Designing a minibinder against ribosomal protein bS6

The target is bS6, a protein of the small ribosomal subunit, from a Spirochaetota bacterium. The site is one face of its beta sheet, together with nearby loops and the C-terminal stretch of the chain.

Target sequence: MNKYELIVILRPSDKLESLKEKVREILKKNQVVIESDDPWGIRSLAYTIDRANDGYYEYFIAQINPTAVSNIIAEFRLQPDILRYLFVKLPTLSKTA

The starting binder has 92 residues and meets the target mainly through a four-stranded sheet.

Starting design: NKEELKRLRKEVRKHLRRLGRELESGKIKEEKVVFLQISEGVNVLLKLDKNGNLRIQLAKEDFSIIVEAKSKSVKDMEKAAEDFEELYAEAQ

Structure prediction before any mutation:
Amino acid sequence: MNKYELIVILRPSDKLESLKEKVREILKKNQVVIESDDPWGIRSLAYTIDRANDGYYEYFIAQINPTAVSNIIAEFRLQPDILRYLFVKLPTLSKTA
Amino acid sequence: NKEELKRLRKEVRKHLRRLGRELESGKIKEEKVVFLQISEGVNVLLKLDKNGNLRIQLAKEDFSIIVEAKSKSVKDMEKAAEDFEELYAEAQ
Repeated sequence: MNKYELIVILRPSDKLESLKEKVREILKKNQVVIESDDPWGIRSLAYTIDRANDGYYEYFIAQINPTAVSNIIAEFRLQPDILRYLFVKLPTLSKTA
Repeated sequence: NKEELKRLRKEVRKHLRRLGRELESGKIKEEKVVFLQISEGVNVLLKLDKNGNLRIQLAKEDFSIIVEAKSKSVKDMEKAAEDFEELYAEAQ
């Protein structure tokens, strides 16, 4: 298990709540332990993604087995309304100024 | 990969300069988040609040990078971009 920051960007539609549940189902299926969950909410996208000008951002701190990350990504790709995702493994290369 | 580094440098600096100009002019009223897909499997997220707290995050298959800085200007954004690019080069 490694600590990750996971950011998931979802299409803001009337199916958003069921998609949030699907994301959590995928994480649970892969034995992810969510340590914190911070909904950043709907934000403008810098670029249009699949005809979306806005995205719903969810931020997780989670324990994820690194061998499961590829399967989580594969499952996310099966969901067209999951627009983007970012897995940042911690500790990372970092600098604070 | 030199093409990836060139694209990363170009895109990240472009958006950081824009955010810096917005910050200098007082146009940052709420937290700004910018997601950049540099290439397949290489993603960058920029986060800036109205107080100038900047975070640059990169996720790539083999490594991740975080740069955090307090910024008041475009010049501060360019310094953060340099720090980020140096860490990216070290990870190669």

Every structure and outcome here is a prediction, with no measured affinity behind it. Each design is compared with the best one so far, called the parent, and edits always refer to binder residues.

The first design, S64E/L87I, is predicted to be damaging. In the parent, S64 on the binder's fourth strand lies against target V88 and hydrogen bonds to the backbone of target K89, while L87 on the second helix touches target S94. The variant has no reliable pose, so its contacts are unknown. Glutamate may be too long for the serine's place, but either edit could be responsible.

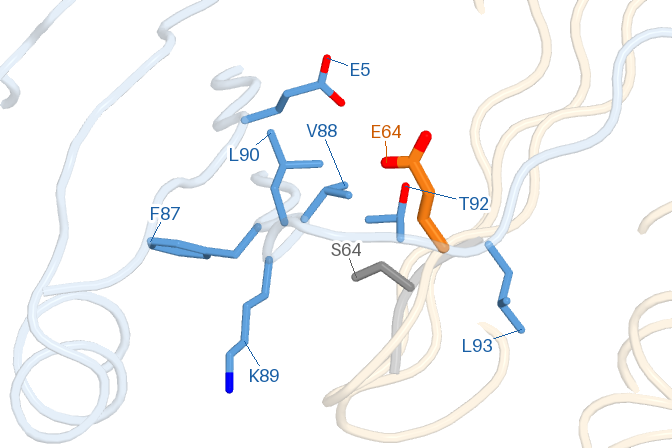
S64E, with the old side chain in gray, the new one in orange and target residues, including V88, K89 and T92, in blue. Each close-up shows one of several predicted models, with close polar atoms joined by dashes; only those that persist from model to model count as bonds in the text.

With Q37M/L45I, the modelled interaction gets weaker. Q37 on the binder's first strand hydrogen bonds to target R84, and L45 on the second rests on target I7 and W40. Methionine gives up the amide, and isoleucine moves the branch closer to the backbone. Either could disturb the fit, but the variant cannot be placed with confidence.

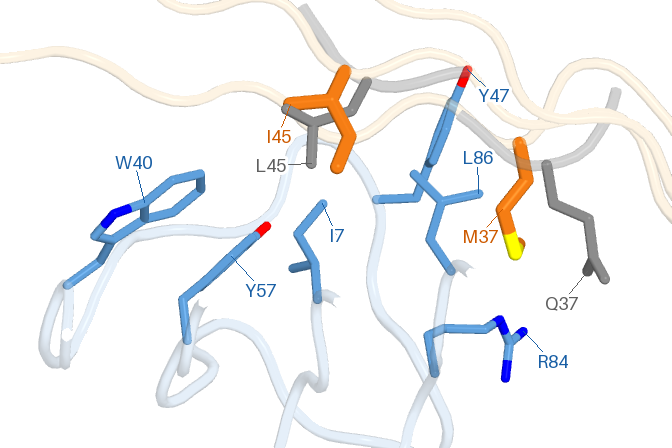
L45I and Q37M, with target I7, W40, Y47 and R84.

Q37R alone is inferior by the score, again without a trustworthy pose. It replaces a neutral partner of target R84 with another positive charge, so repulsion is a possible cost. The starting design remains the parent.

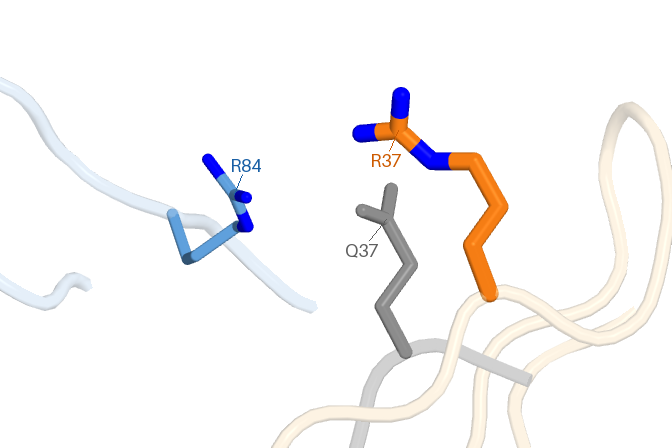
Q37R beside target R84.

E31M/I66D is predicted to be advantageous and becomes the parent. In a binder loop, E31 forms a salt bridge with target R43. Methionine loses that bridge but keeps the backbone hydrogen bond and lies against target W40 and R43. On the fourth strand, D66 retains the backbone pairing with target L93 and K95, yet loses isoleucine's contact with V88 and brings a negative charge near target E5. Binder V33 and F63 also gain contacts, with target R43 and L93 respectively. The methionine looks the likelier benefit, though the edits are not separated.

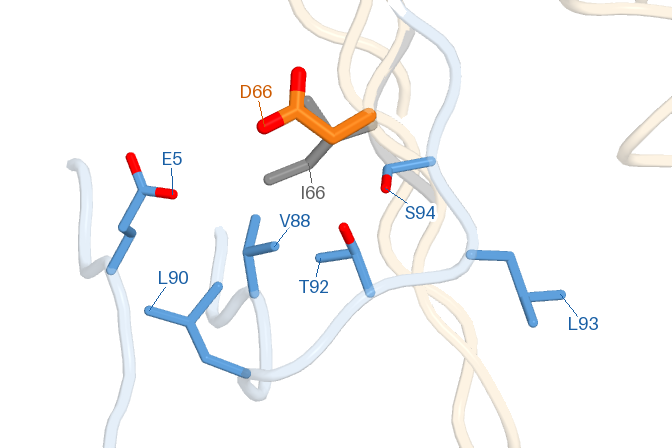
I66D, with target E5, V88, T92 and L93.

L45F makes the modelled interaction weaker. Phenylalanine keeps the leucine's contacts with target I7 and W40 and also reaches target Y57. Elsewhere, a salt bridge forms between binder E30 and target R43, while one between binder E40 and target R77 disappears. The ring may be too bulky here, shifting the binder despite touching more of the target.

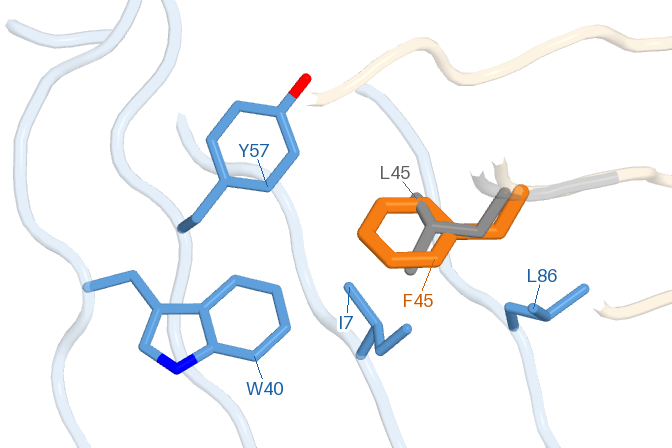
L45F among target I7, W40, Y57 and L86.

F35Y is superior by the score and is carried forward. F35, on the binder's first strand, sits against target I9, R84 and L86. Tyrosine keeps these contacts, extends to target Y47 and I49, and hydrogen bonds to R84, although a backbone hydrogen bond to Y47 is lost, as is binder A59's contact with L86. The added hydroxyl probably suits a spot where hydrophobic side chains border an arginine.

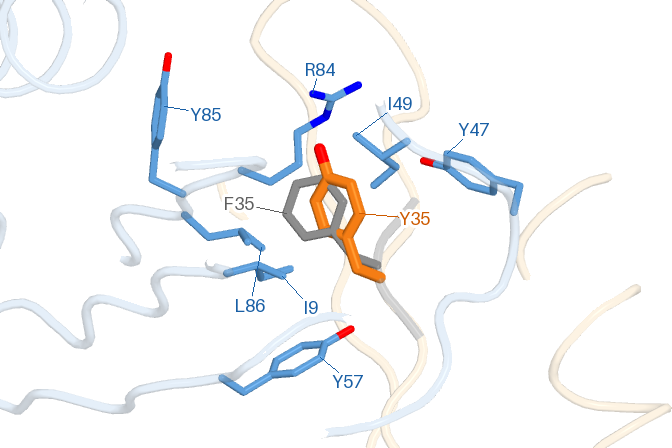
F35Y, with target I9, Y47, I49, R84 and L86.

Q37R/D66I is predicted to be tolerated, with no clear change, and the parent stays. Binder residue 37 now hydrogen bonds through its backbone to target Y47, and arginine keeps that bond while lying against the like-charged target R84. Isoleucine at 66 recovers target V88 and removes the charge near E5. Since Q37R alone fared poorly earlier, a cost at 37 may be cancelling a gain at 66.

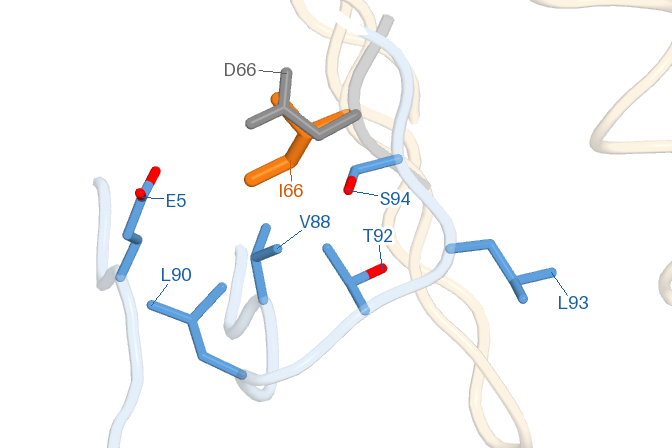
D66I, with target E5, V88, T92 and L93.

The modelled interaction gets much weaker with L87F. The binder's leucine touches only target S94, whereas phenylalanine spreads across L93, S94 and K95. Target K95 in turn loses its packing with binder D83 and is no longer near the like-charged binder K79. The ring may crowd the space between the binder's helix and the target's C-terminal strand.

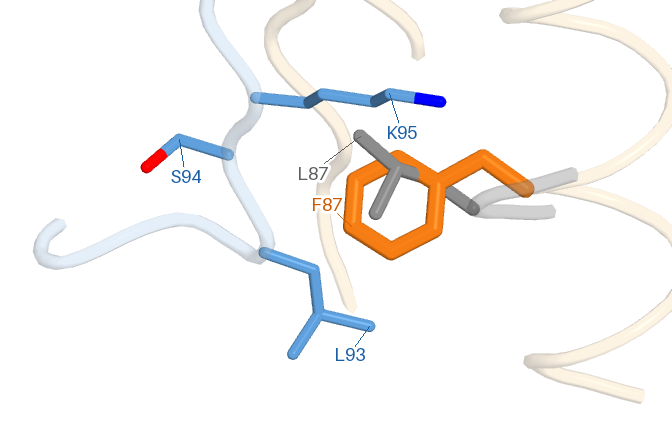
L87F against target L93, S94 and K95.

V33I/L87M is predicted to be severely damaging. On the binder's first strand, V33 touches target W40, R43 and Y57, and isoleucine keeps W40 and Y57 but loses R43. Nearby, binder M31 loses its hold on target W40 and R43, and binder Y35 leaves target I49. Methionine at 87 spreads over target L93 to K95, as phenylalanine did. Extra bulk at either position could be at fault.

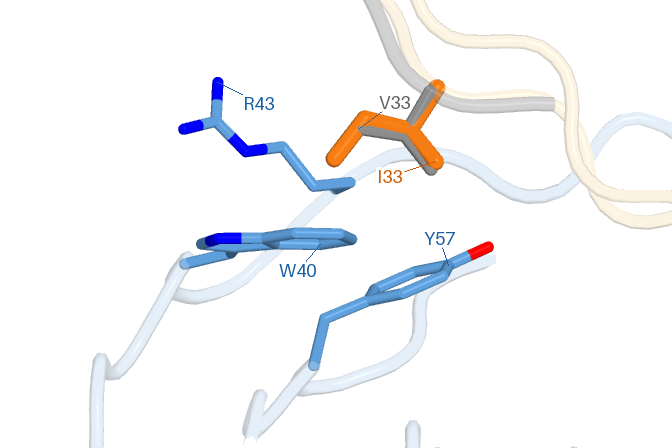
V33I, with target W40, R43 and Y57.

E68Y/L87I is inferior by the score. Residue 68, on the binder's fourth strand, pairs through its backbone with target K95 and A97. Tyrosine preserves this and adds contact with target T96, while isoleucine at 87 touches target L93 instead of S94. These small changes do not clearly explain the loss.

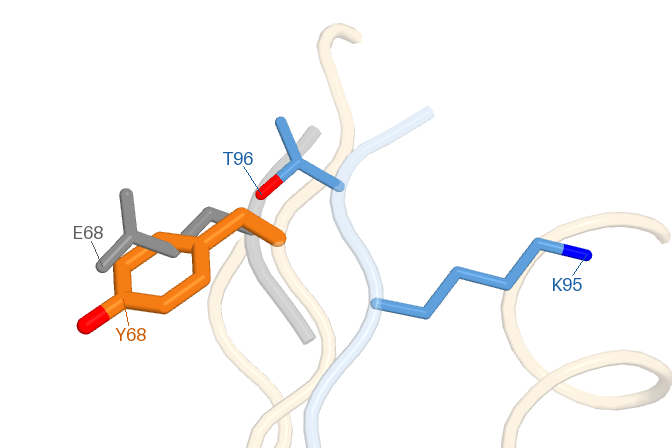
E68Y beside target K95 and T96.

With N43D/D66I, the modelled interaction gets much stronger, and this design becomes the parent. Isoleucine at 66 again covers target V88 and removes the negative charge near E5, with the backbone pairing intact. On the binder's second strand, aspartate at 43 touches target L86 just as asparagine did, and binder A59 regains L86. The change at 66 is chemically easy to understand, but it brought no net gain alongside Q37R. N43D may therefore contribute too, although its contacts do not show how.

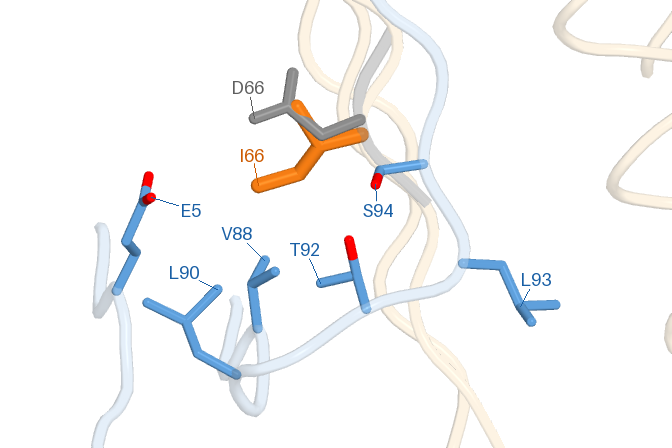
D66I, with target E5, V88, L90 and T92.

A59D/I66T is predicted to be damaging. A59, on the binder's third strand, touches target L86. Aspartate keeps this, reaches target F87 and hydrogen bonds to its backbone. Threonine at 66 hydrogen bonds to target T92 but loses V88. The new bonds may not repay the cost of placing a charge beside a leucine and giving up hydrophobic contact with a valine.

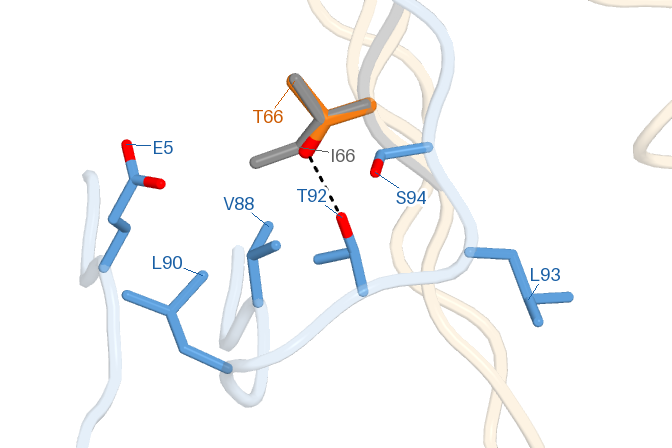
I66T, with target E5, V88, T92 and L93.

S64T/V67I, both on the binder's fourth strand, is far inferior by the score. Threonine keeps the serine's links to target V88, K89 and L93 and replaces packing on T92 with hydrogen bonds. Isoleucine at 67 settles against target K95, which valine only grazes, while binder V33 loses target R43. The contacts hardly account for so large a drop, though two added methyl groups might strain a closely paired strand.

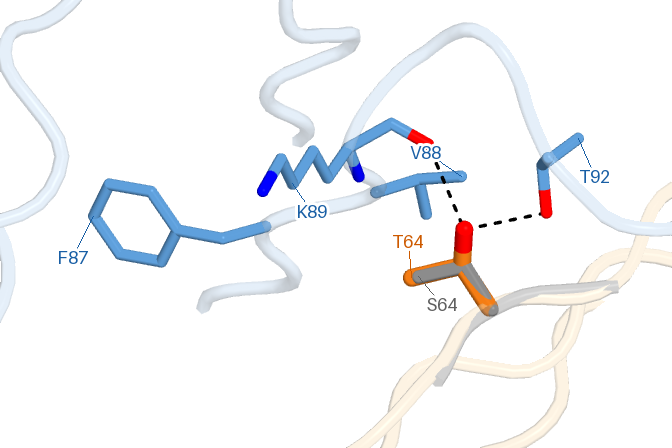
S64T, with target F87, V88, K89 and T92.

L36M/K47N leaves the modelled interaction about the same, and the parent is retained. On the binder's first strand, methionine at 36 makes firmer contact with target Y47 than leucine does. Binder E11 and H15 gain hydrogen bonds to that tyrosine, while binder Q37 loses its own. On the second strand, asparagine at 47 scarcely reaches target W40, on which the lysine rested. Gains and losses may simply balance.

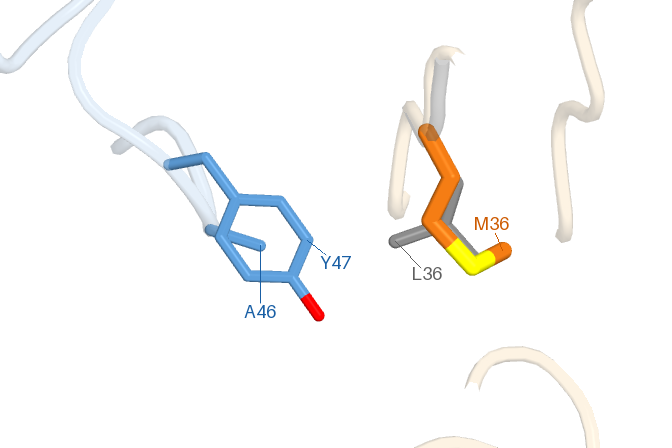
L36M beside target A46 and Y47.

R55N/S64D is predicted to be very damaging. In the parent, R55 on the binder's third strand forms a salt bridge with target E5, which neutral asparagine cannot make. Aspartate at 64 would put a charge next to target V88 and the K89 backbone. Both are plausible costs, but no dependable pose is available to check them.

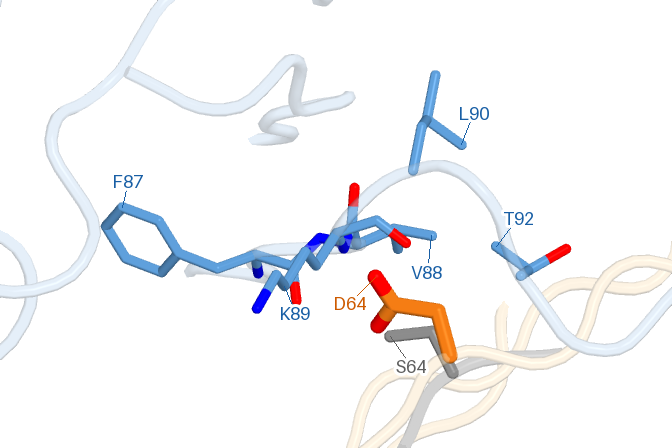
S64D laid onto the earlier design's pose, with target V88, K89 and T92.

For I65L/L87I, the modelled interaction gets weaker. Leucine at 65, on the binder's fourth strand, touches target L93 as isoleucine did. Isoleucine at 87 contacts target L93 and K95 in place of S94, and binder S64 loses its backbone pairing with L93. This suggests a disturbed strand pairing, which either edit could cause.

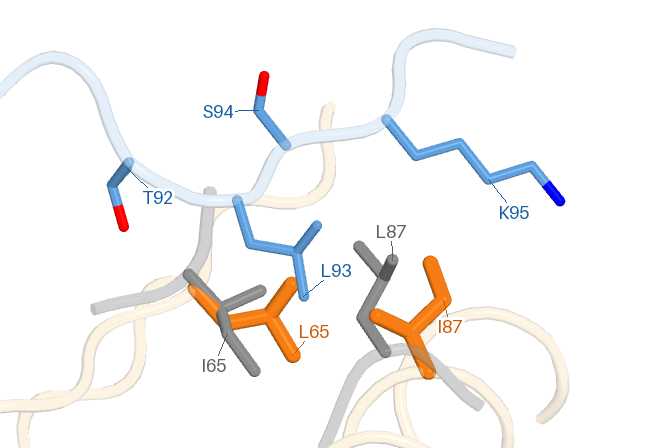
L87I and I65L, with target T92, L93, S94 and K95.

The best design overall is the one produced by N43D/D66I. It differs from the start by E31M/F35Y/N43D, with isoleucine restored at 66, and is far superior by the score, with a confidently predicted interface.

Final design: NKEELKRLRKEVRKHLRRLGRELESGKIKEMKVVYLQISEGVDVLLKLDKNGNLRIQLAKEDFSIIVEAKSKSVKDMEKAAEDFEELYAEAQ

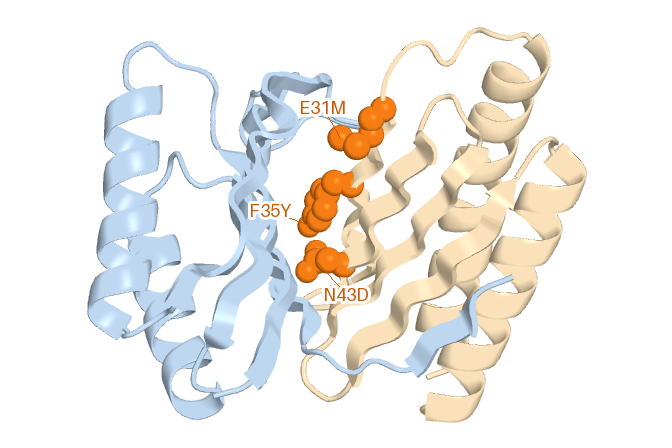
The final complex, with the target in pale blue, the binder in pale orange and side chains that differ from the start as orange spheres.

The predictions favor a binder that covers the target's hydrophobic sheet face with moderately sized side chains. Binder M31, V33 and L45 gather around target W40, with L45 also on I7. The clearest single gain is tyrosine at binder position 35, which covers target I9, I49 and L86 and hydrogen bonds to R84. Aspartate at 43 and alanine at 59 accompany it against L86, and the best design keeps binder R55 and Q57 as polar partners for target E5.

They also favor backbone pairing between the binder's fourth strand and the target's C-terminal stretch, with small serine at 64, hydrophobic isoleucine at 66 over target V88, and leucine at 87 beside target S94. Every design that replaces binder S64 or L87 fares worse, though only L87F is tested alone. The edits to avoid on these predictions are phenylalanine at binder 45 or 87 and probably arginine at 37 beside target R84. Added contacts alone are a poor guide here, since several larger side chains touch more of the target in designs with weaker predicted binding.